# A nanobody against a Rhodospirillales OmpA family protein

Our target was an OmpA family protein from Rhodospirillales, possibly just one domain of it.

Target sequence: MPSAAGQLTAVIYFGHGSTGLDNNDLSVLRDVVAIQRQNNARILVVGHSSSRTGSTDAVNHRAVNLETSLKRADSVARALRRLGVPAGQVVTEARADNQPVFHEFMPTGEAGNRRAEIYLAY

Starting nanobody: EVQLQASGGGFVQPGGSLRLSCAASGAISNIIRTGWFRQAPGKEREFVSAITTSSGSTHYYADSVKGRFTISRDNSKNTVYLQMNSLRAEDTATYYCAWAASSPPRGIIIYWGQGTQVTVSS

Co-folded model of the target and the binder:
Amino acid sequence: MPSAAGQLTAVIYFGHGSTGLDNNDLSVLRDVVAIQRQNNARILVVGHSSSRTGSTDAVNHRAVNLETSLKRADSVARALRRLGVPAGQVVTEARADNQPVFHEFMPTGEAGNRRAEIYLAY
Amino acid sequence: EVQLQASGGGFVQPGGSLRLSCAASGAISNIIRTGWFRQAPGKEREFVSAITTSSGSTHYYADSVKGRFTISRDNSKNTVYLQMNSLRAEDTATYYCAWAASSPPRGIIIYWGQGTQVTVSS
Repeated sequence: MPSAAGQLTAVIYFGHGSTGLDNNDLSVLRDVVAIQRQNNARILVVGHSSSRTGSTDAVNHRAVNLETSLKRADSVARALRRLGVPAGQVVTEARADNQPVFHEFMPTGEAGNRRAEIYLAY
Repeated sequence: EVQLQASGGGFVQPGGSLRLSCAASGAISNIIRTGWFRQAPGKEREFVSAITTSSGSTHYYADSVKGRFTISRDNSKNTVYLQMNSLRAEDTATYYCAWAASSPPRGIIIYWGQGTQVTVSS
């Protein structure tokens, strides 16, 4: 059986500490919405953060990364809902893990850790 | 929009060979990588192989397939291939092709084909 997590369909990258979306990001999300509508898909948005913060405490460092990851996922999810995806079909998740998904296939590096991944499940 | 058609799967005995093909219909601008993934029942989709589309193409392989599988691309036919030799039972899976396109300035869209089944059984 296929995984319930769905297919990785888009990735949005962010600047250091940034959680906001610009018009170019919205263009990517409009493409995602088109695919979602064609398939009546459920969407999972997974936010990630850079390993670097201003904190020197390992516990506080992890908490700041998780907060940033959550804000990234929330920004994308809110944009998807504004673009017409039903609220019941968008779920968010936050991770402090800095390993890019399918890194052999996707660009890597420090900037690559600051991202939101968008999965579609059919 | 863009559709990917994967083909070439089948039943084969251990030690046998198969050649998978993935043809893209429609134009996809800004392709940065094409590749293959596979998914066995009850397992997560895993990376198999990829090839970059830039000049000086780079070939990537999962450790489990190095030396047995060869990825290649025919740009004139908009097609990527996976030659699978010395097949083993653990290669049994549905094989999916994927094409990643850059959506400037900082987004990536991934297009997925339907699967083609490969079954290796004695």

The site on the target had three parts: a strand from Gln7 to Tyr13, a helical face from Asn24 to Gln38, and neighbouring loops, including the stretch from Phe102 to Pro107. Numbering here is sequential along each chain and follows no antibody scheme.

Each round made changes to the working design, meaning the best one so far. All structures and all effects on binding were computed, not measured.

## Round 1: R33W+A98G

Binder Arg33, in CDR1, hydrogen-bonded to the backbone of target Glu104, and both it and CDR3's Ala98 lay against target Phe105. Following R33W+A98G, predicted affinity fell far below that of the working design. No reliable pose emerged, so contacts could not tell us which change mattered.

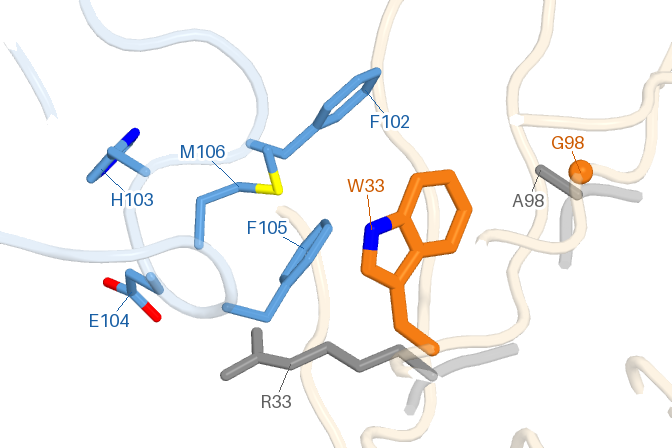
R33W+A98G near target Glu104 and Phe105, with old side chains gray, new ones orange and target residues blue. Throughout, dashed lines are the polar contacts of just the one model drawn; only those that persist from model to model count as bonds in the text.

## Round 2: R33M+I108Y

Consider R33M+I108Y, which replaced Arg33 along with Ile108, a CDR3 residue that paired backbones with target Val11 and touched target Tyr13, Met106 and Pro107. It greatly worsened predicted binding. The binder could not be placed with confidence, leaving the cause open.

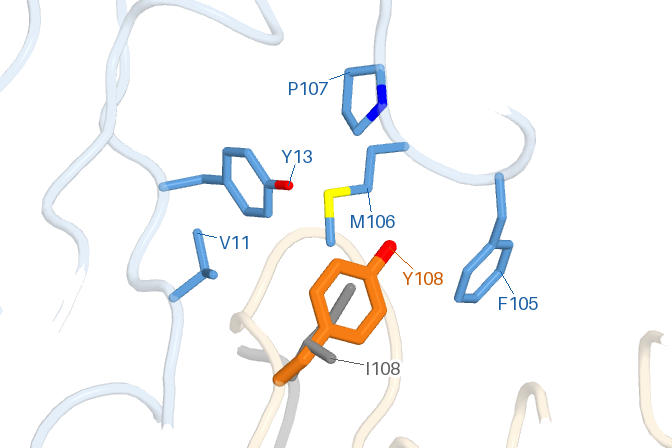
I108Y beside target Val11, Tyr13, Met106 and Pro107.

## Round 3: I108Q+I109Q

Next to binder Ile108 and its strand and loop contacts, Ile109 only grazed target Thr9, Ala10, Val28 and Asp31. The binder bearing I108Q+I109Q was predicted to stick far worse than the working design. Its pose was uncertain, but two polar amides plausibly suited this largely hydrophobic patch poorly.

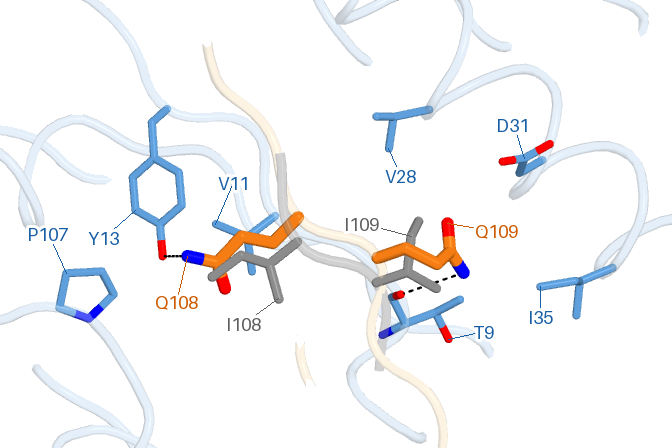
I108Q+I109Q with target Val11, Tyr13, Val28 and Asp31.

## Round 4: R33I+W99M

Binder Arg33 rested on target Phe105, which CDR3's Trp99 merely brushed. After R33I+W99M, computed affinity dropped steeply relative to the working design. There was no dependable structure to explain the loss.

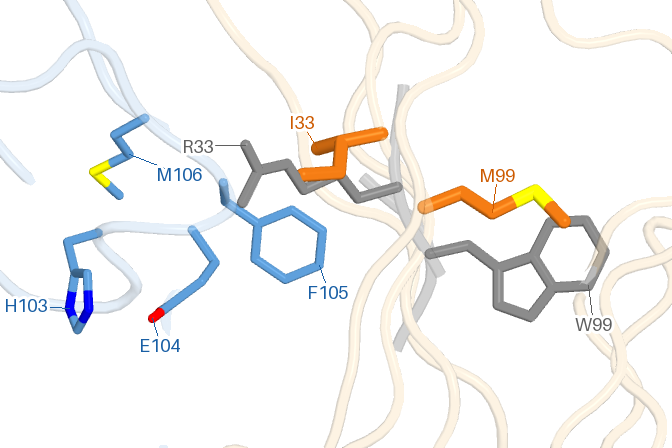
R33I+W99M near target Glu104, Phe105 and Met106.

## Round 5: R33Y+I108V

Now take R33Y+I108V, which changed two binder residues touching the target loop, one at Phe105 and the other at Met106 and Pro107. It made modelled binding much worse. Again, no convincing complex emerged.

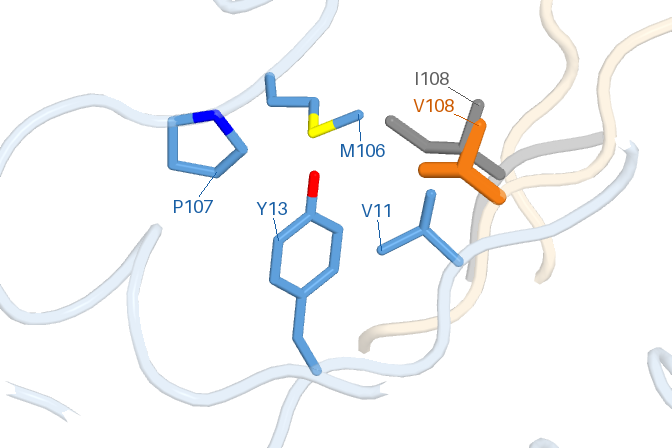
I108V near target Val11, Tyr13, Met106 and Pro107.

## Round 6: R33P+I108V

The same two loop contacts were changed, this time with proline replacing binder Arg33. The binder carrying R33P+I108V was expected to hold less well than the working design.

Its Pro33 still touched target Phe105 but made no hydrogen bond, Val108 kept only its backbone pairing, and Arg106 lost its bonds to target Tyr13 and Asp25. The shorter side chains probably left the interface less well supported.

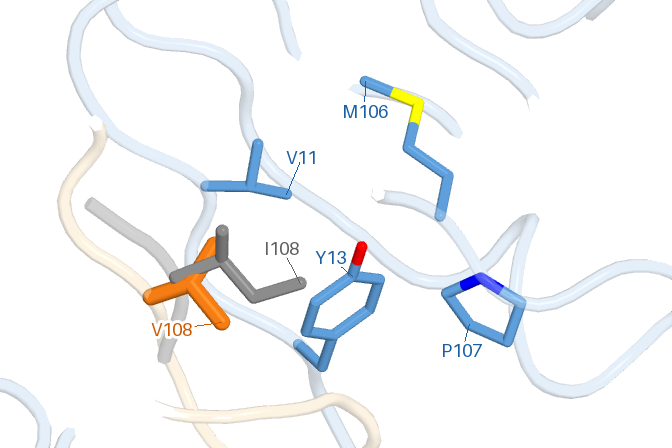
I108V with target Val11, Tyr13 and Met106.

## Round 7: P104L+G107R

In CDR3, Pro104 skimmed target Asn24, and Gly107 hardly reached target Val11 and Val28. With P104L+G107R, predicted affinity decreased against the working design.

Binder Leu104 now met target Asn24, and binder Arg107 formed salt bridges with target Asp22 and Asp25. However, binder Pro105 left Asn24 and binder Arg106 lost its bridge to Asp25. The adjacent arginines may have competed for one acidic patch.

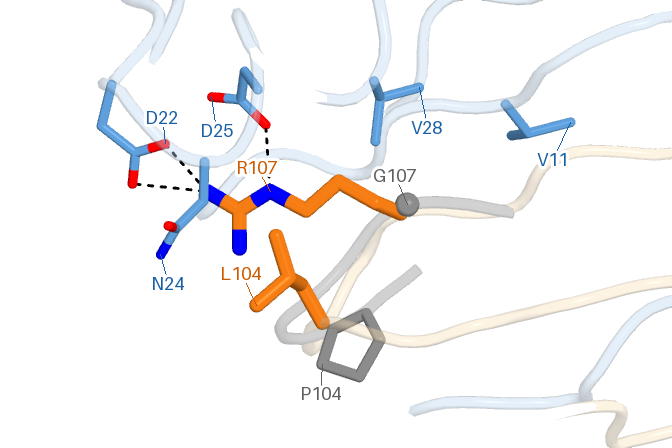
P104L+G107R beside target Asp22, Asn24, Asp25 and Val28.

## Round 8: R33I+I109V

Consider R33I+I109V, which replaced binder Arg33 at the target loop and trimmed Ile109, a light contact with the target's strand and helix. It sharply weakened predicted binding. Without a trustworthy pose the cause stayed unclear, though the repeated losses cast suspicion on removing Arg33.

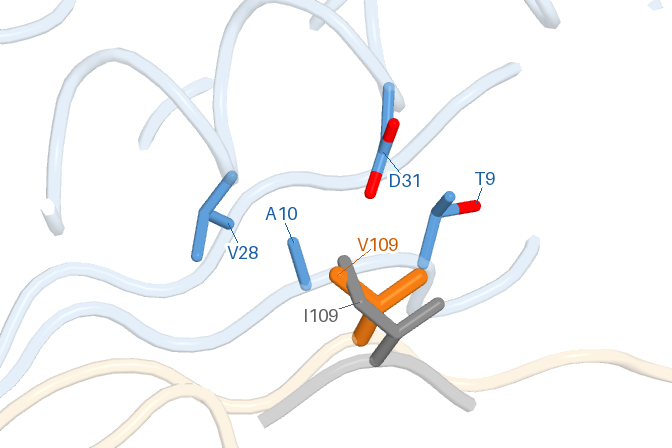
I109V among target Thr9, Ala10, Val28 and Asp31.

## Round 9: A100V+R106L

Binder Ala100 touched target Phe105, while binder Arg106 lay along target Tyr13, bonded to its backbone and bridged to target Asp25. The binder bearing A100V+R106L stuck worse than the working design in the prediction.

Its Val100 still touched Phe105, but Leu106 kept only the packing against Tyr13, and binder Ile108 and Ile110 each loosened from the target loop. Losing arginine's polar bonds was a likely cost, although it was not tested alone.

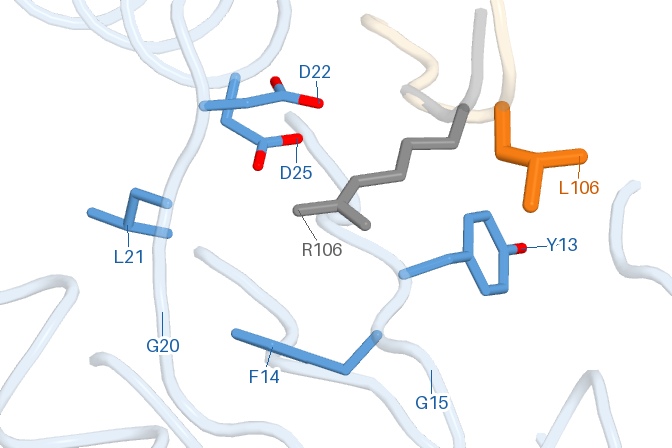
R106L near target Tyr13, Asp22 and Asp25.

## Round 10: R33G+A50V

Binder Arg33 and CDR2's Ala50 both bordered target Phe105. Following R33G+A50V, modelled affinity was far below the working design's. No pose was reliable, so we could only guess that glycine removed a wall around the ring or valine crowded it.

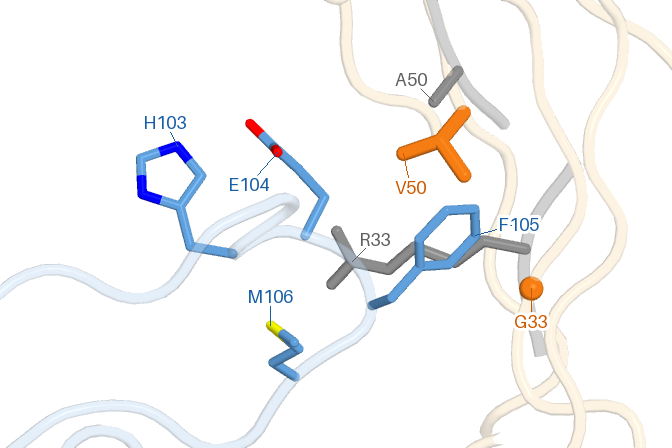
R33G+A50V around target Glu104 and Phe105.

## Round 11: P105R+I108Q

Take P105R+I108Q, where binder Pro105 had rested on target Asn24 and binder Ile108 had sat between the target's strand and loop. The pair worsened predicted binding.

The new Arg105 scarcely reached Asn24, while Gln108 retained isoleucine's contacts. Lost proline packing, or the cost of burying a polar amide, could have been responsible.

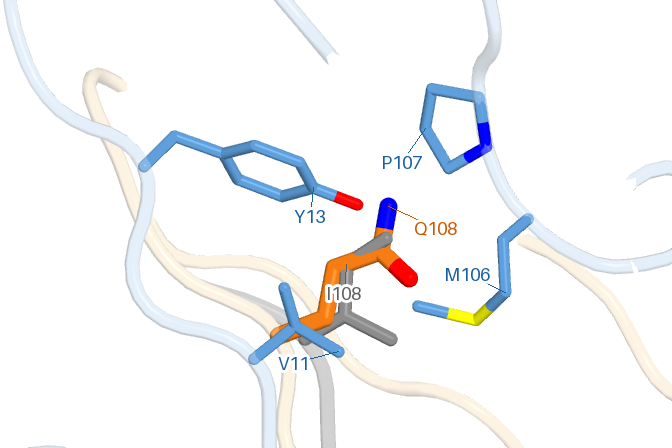
I108Q beside target Tyr13, Met106 and Pro107.

## Round 12: A100L

Here a single change enlarged binder Ala100, which touched target Phe105. The binder bearing A100L was predicted to stick about as well as the working design, and the change was not kept.

Leucine also reached target Met106, but binder Arg106 lost its bonds to target Tyr13 and Asp25. Gain and loss may have cancelled.

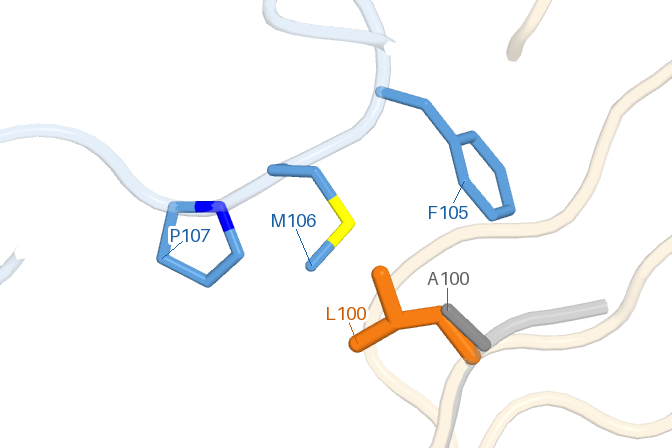
A100L with target Phe105, Met106 and Pro107.

## Round 13: S103W

CDR3's Ser103 made only glancing contact with target Val28. After S103W, predicted affinity rose above that of the working design, until then still the starting sequence, and the change was carried forward.

Tryptophan lay against target Ser27 and Val28. Its broad ring probably covered helix surface that serine was too small to reach.

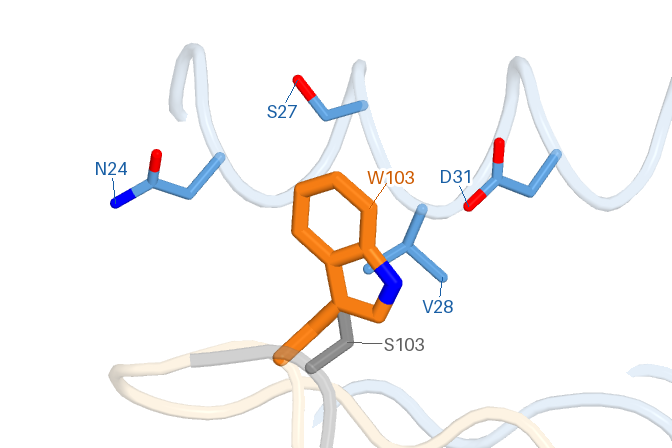
S103W beside target Ser27, Val28 and Asp31.

## Round 14: R106K+I110L

Binder Arg106 now bonded to the backbones of target Tyr13 and Gly20 and bridged to Asp25. Binder Ile110 paired backbones with target Thr9 and touched target Leu8 and Met106. R106K+I110L reduced computed binding and was set aside.

The leucine kept the backbone pairing, and the lysine bridged to target Asp22 and Asp25 but lost Tyr13 and Gly20. This suggested that charge alone could not replace arginine's flat, hydrogen-bonding head, though the leucine may have contributed.

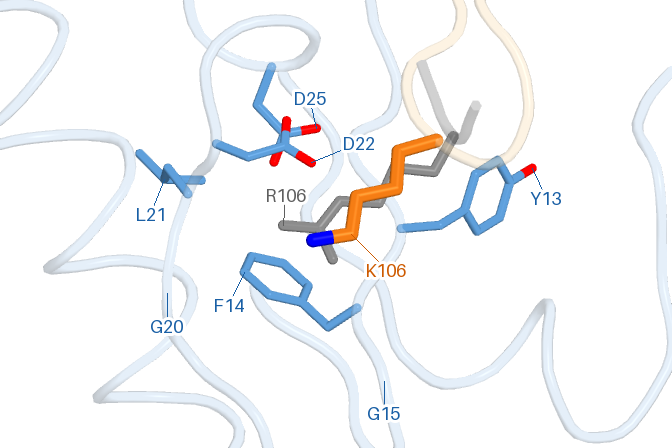
R106K near target Tyr13, Gly20, Asp22 and Asp25.

## Round 15: R33K+A100L

Binder Arg33 bonded to the backbones of target Glu104 and Phe105, and both it and Ala100 touched the Phe105 ring. The binder carrying R33K+A100L was predicted to stick better than the working design, and replaced it.

Its Lys33 kept the packing and hydrogen bond with Phe105, Leu100 added target Met106, and Ile110 also reached Phe105. Unlike earlier replacements for Arg33, lysine preserved a long, positive hydrogen-bond donor, which may be why it was tolerated. A100L had been neutral on an earlier background, so neither change could take sole credit.

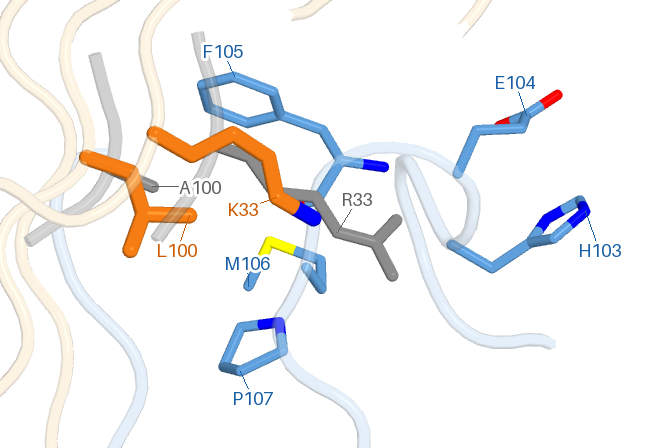
R33K+A100L around target Glu104, Phe105 and Met106.

## Round 16: A101K+I109V

Binder Ala101 had no lasting target contact, while Ile109 now leaned on target Val28 and Asp31. With A101K+I109V, computed affinity increased over the working design, and both changes were kept.

Binder Lys101 formed a salt bridge with Asp31, Trp103 gained a hydrogen bond to the same residue, and Val109 preserved isoleucine's contacts. The new polar bonds offered a plausible explanation, though the changes were not separated.

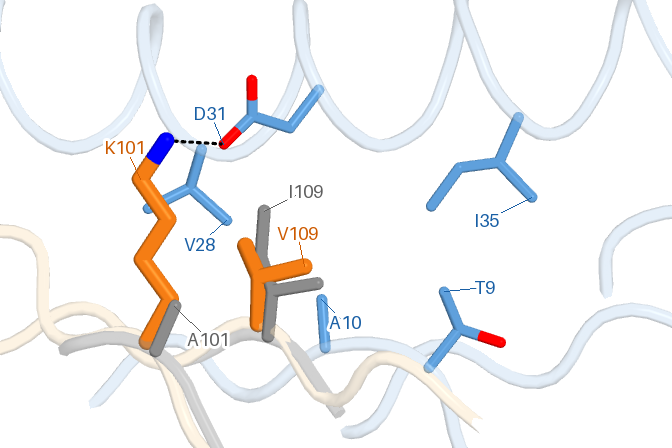
A101K+I109V with target Val28, Asp31 and Ile35.

## Round 17: S57A+I108F

Consider S57A+I108F. CDR2's Ser57 had no stable contact, and binder Ile108 by now touched only target Val11 and Met106. The pair improved predicted binding and joined the working design.

Binder Phe108 kept the backbone pairing with Val11 and pressed against target Tyr13, Met106 and Pro107, although binder Arg106 lost a salt bridge to target Asp22. The ring probably filled the space between strand and loop better. Ala57 stayed clear of the target, but an indirect effect could not be excluded.

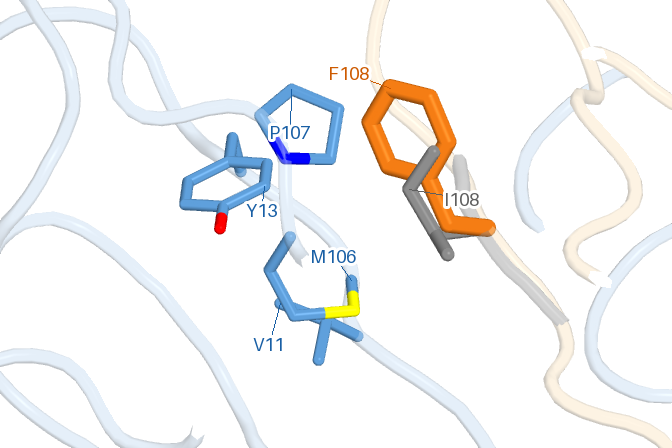
I108F among target Val11, Tyr13, Met106 and Pro107.

## Round 18: L100Q+Y111Q

Binder Leu100 spanned target Phe105, Met106 and Pro107, and binder Tyr111 rested on target Ile35. The binder bearing L100Q+Y111Q was predicted to stick far worse than the working design, which was retained.

Its Gln111 still met Ile35. Gln100 bonded to the Phe105 backbone but lost Met106 and Pro107. Binder Phe47 and Ala50 also came off Phe105, and the Lys33 hydrogen bond shifted to target Glu104. A new hydrogen bond apparently could not repay the lost hydrophobic packing.

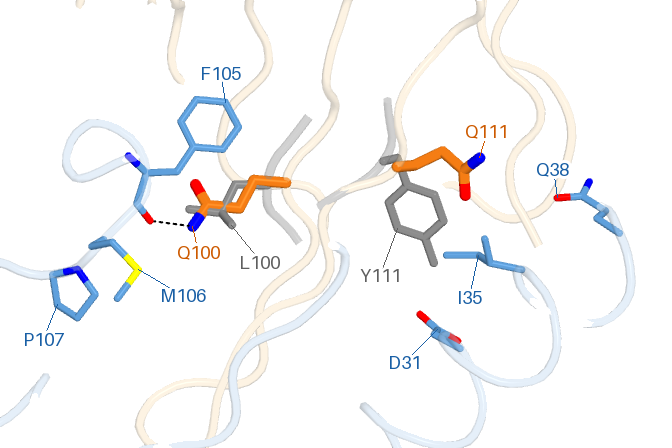
L100Q+Y111Q near target Ile35, Phe105, Met106 and Pro107.

## What this target wants from a binder

The best design combined R33K+S57A+A100L+A101K+S103W+I108F+I109V and was predicted to bind far better than the start.

Final sequence: EVQLQASGGGFVQPGGSLRLSCAASGAISNIIKTGWFRQAPGKEREFVSAITTSSGATHYYADSVKGRFTISRDNSKNTVYLQMNSLRAEDTATYYCAWLKSWPPRGFVIYWGQGTQVTVSS

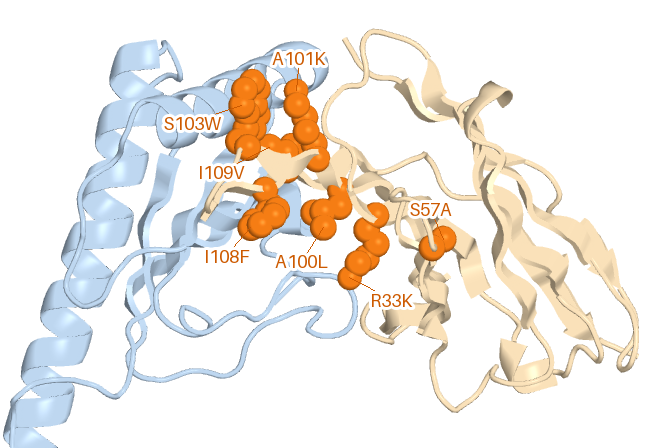
The final complex, with the target pale blue, the binder pale orange and side chains differing from the start as orange spheres.

So what did the predictions favor? At the loop, they favored enclosing target Phe105 with binder Phe37, Phe47, Ala50, Ala98, Leu100 and Ile110, with lysine or arginine at position 33 bonding to the target backbone.

Along the strand, they favored backbone pairing from binder positions 106, 108 and 110 to target Tyr13, Val11 and Thr9, supported by framework Arg45 and Trp112. Arginine suited position 106, where it also reached target Asp25, and hydrophobic phenylalanine suited 108.

On the helix, they favored a large aromatic at binder position 103 over target Ser27 and Val28, a positive side chain at 101 facing target Asp31, and packing from binder Val109 and Tyr111.

They argued against uncharged residues at binder position 33, glutamine at the hydrophobic contacts, replacing Arg106, and placing another arginine beside it. Most of these lessons were inferred from paired changes, with S103W the only predicted gain shown on its own.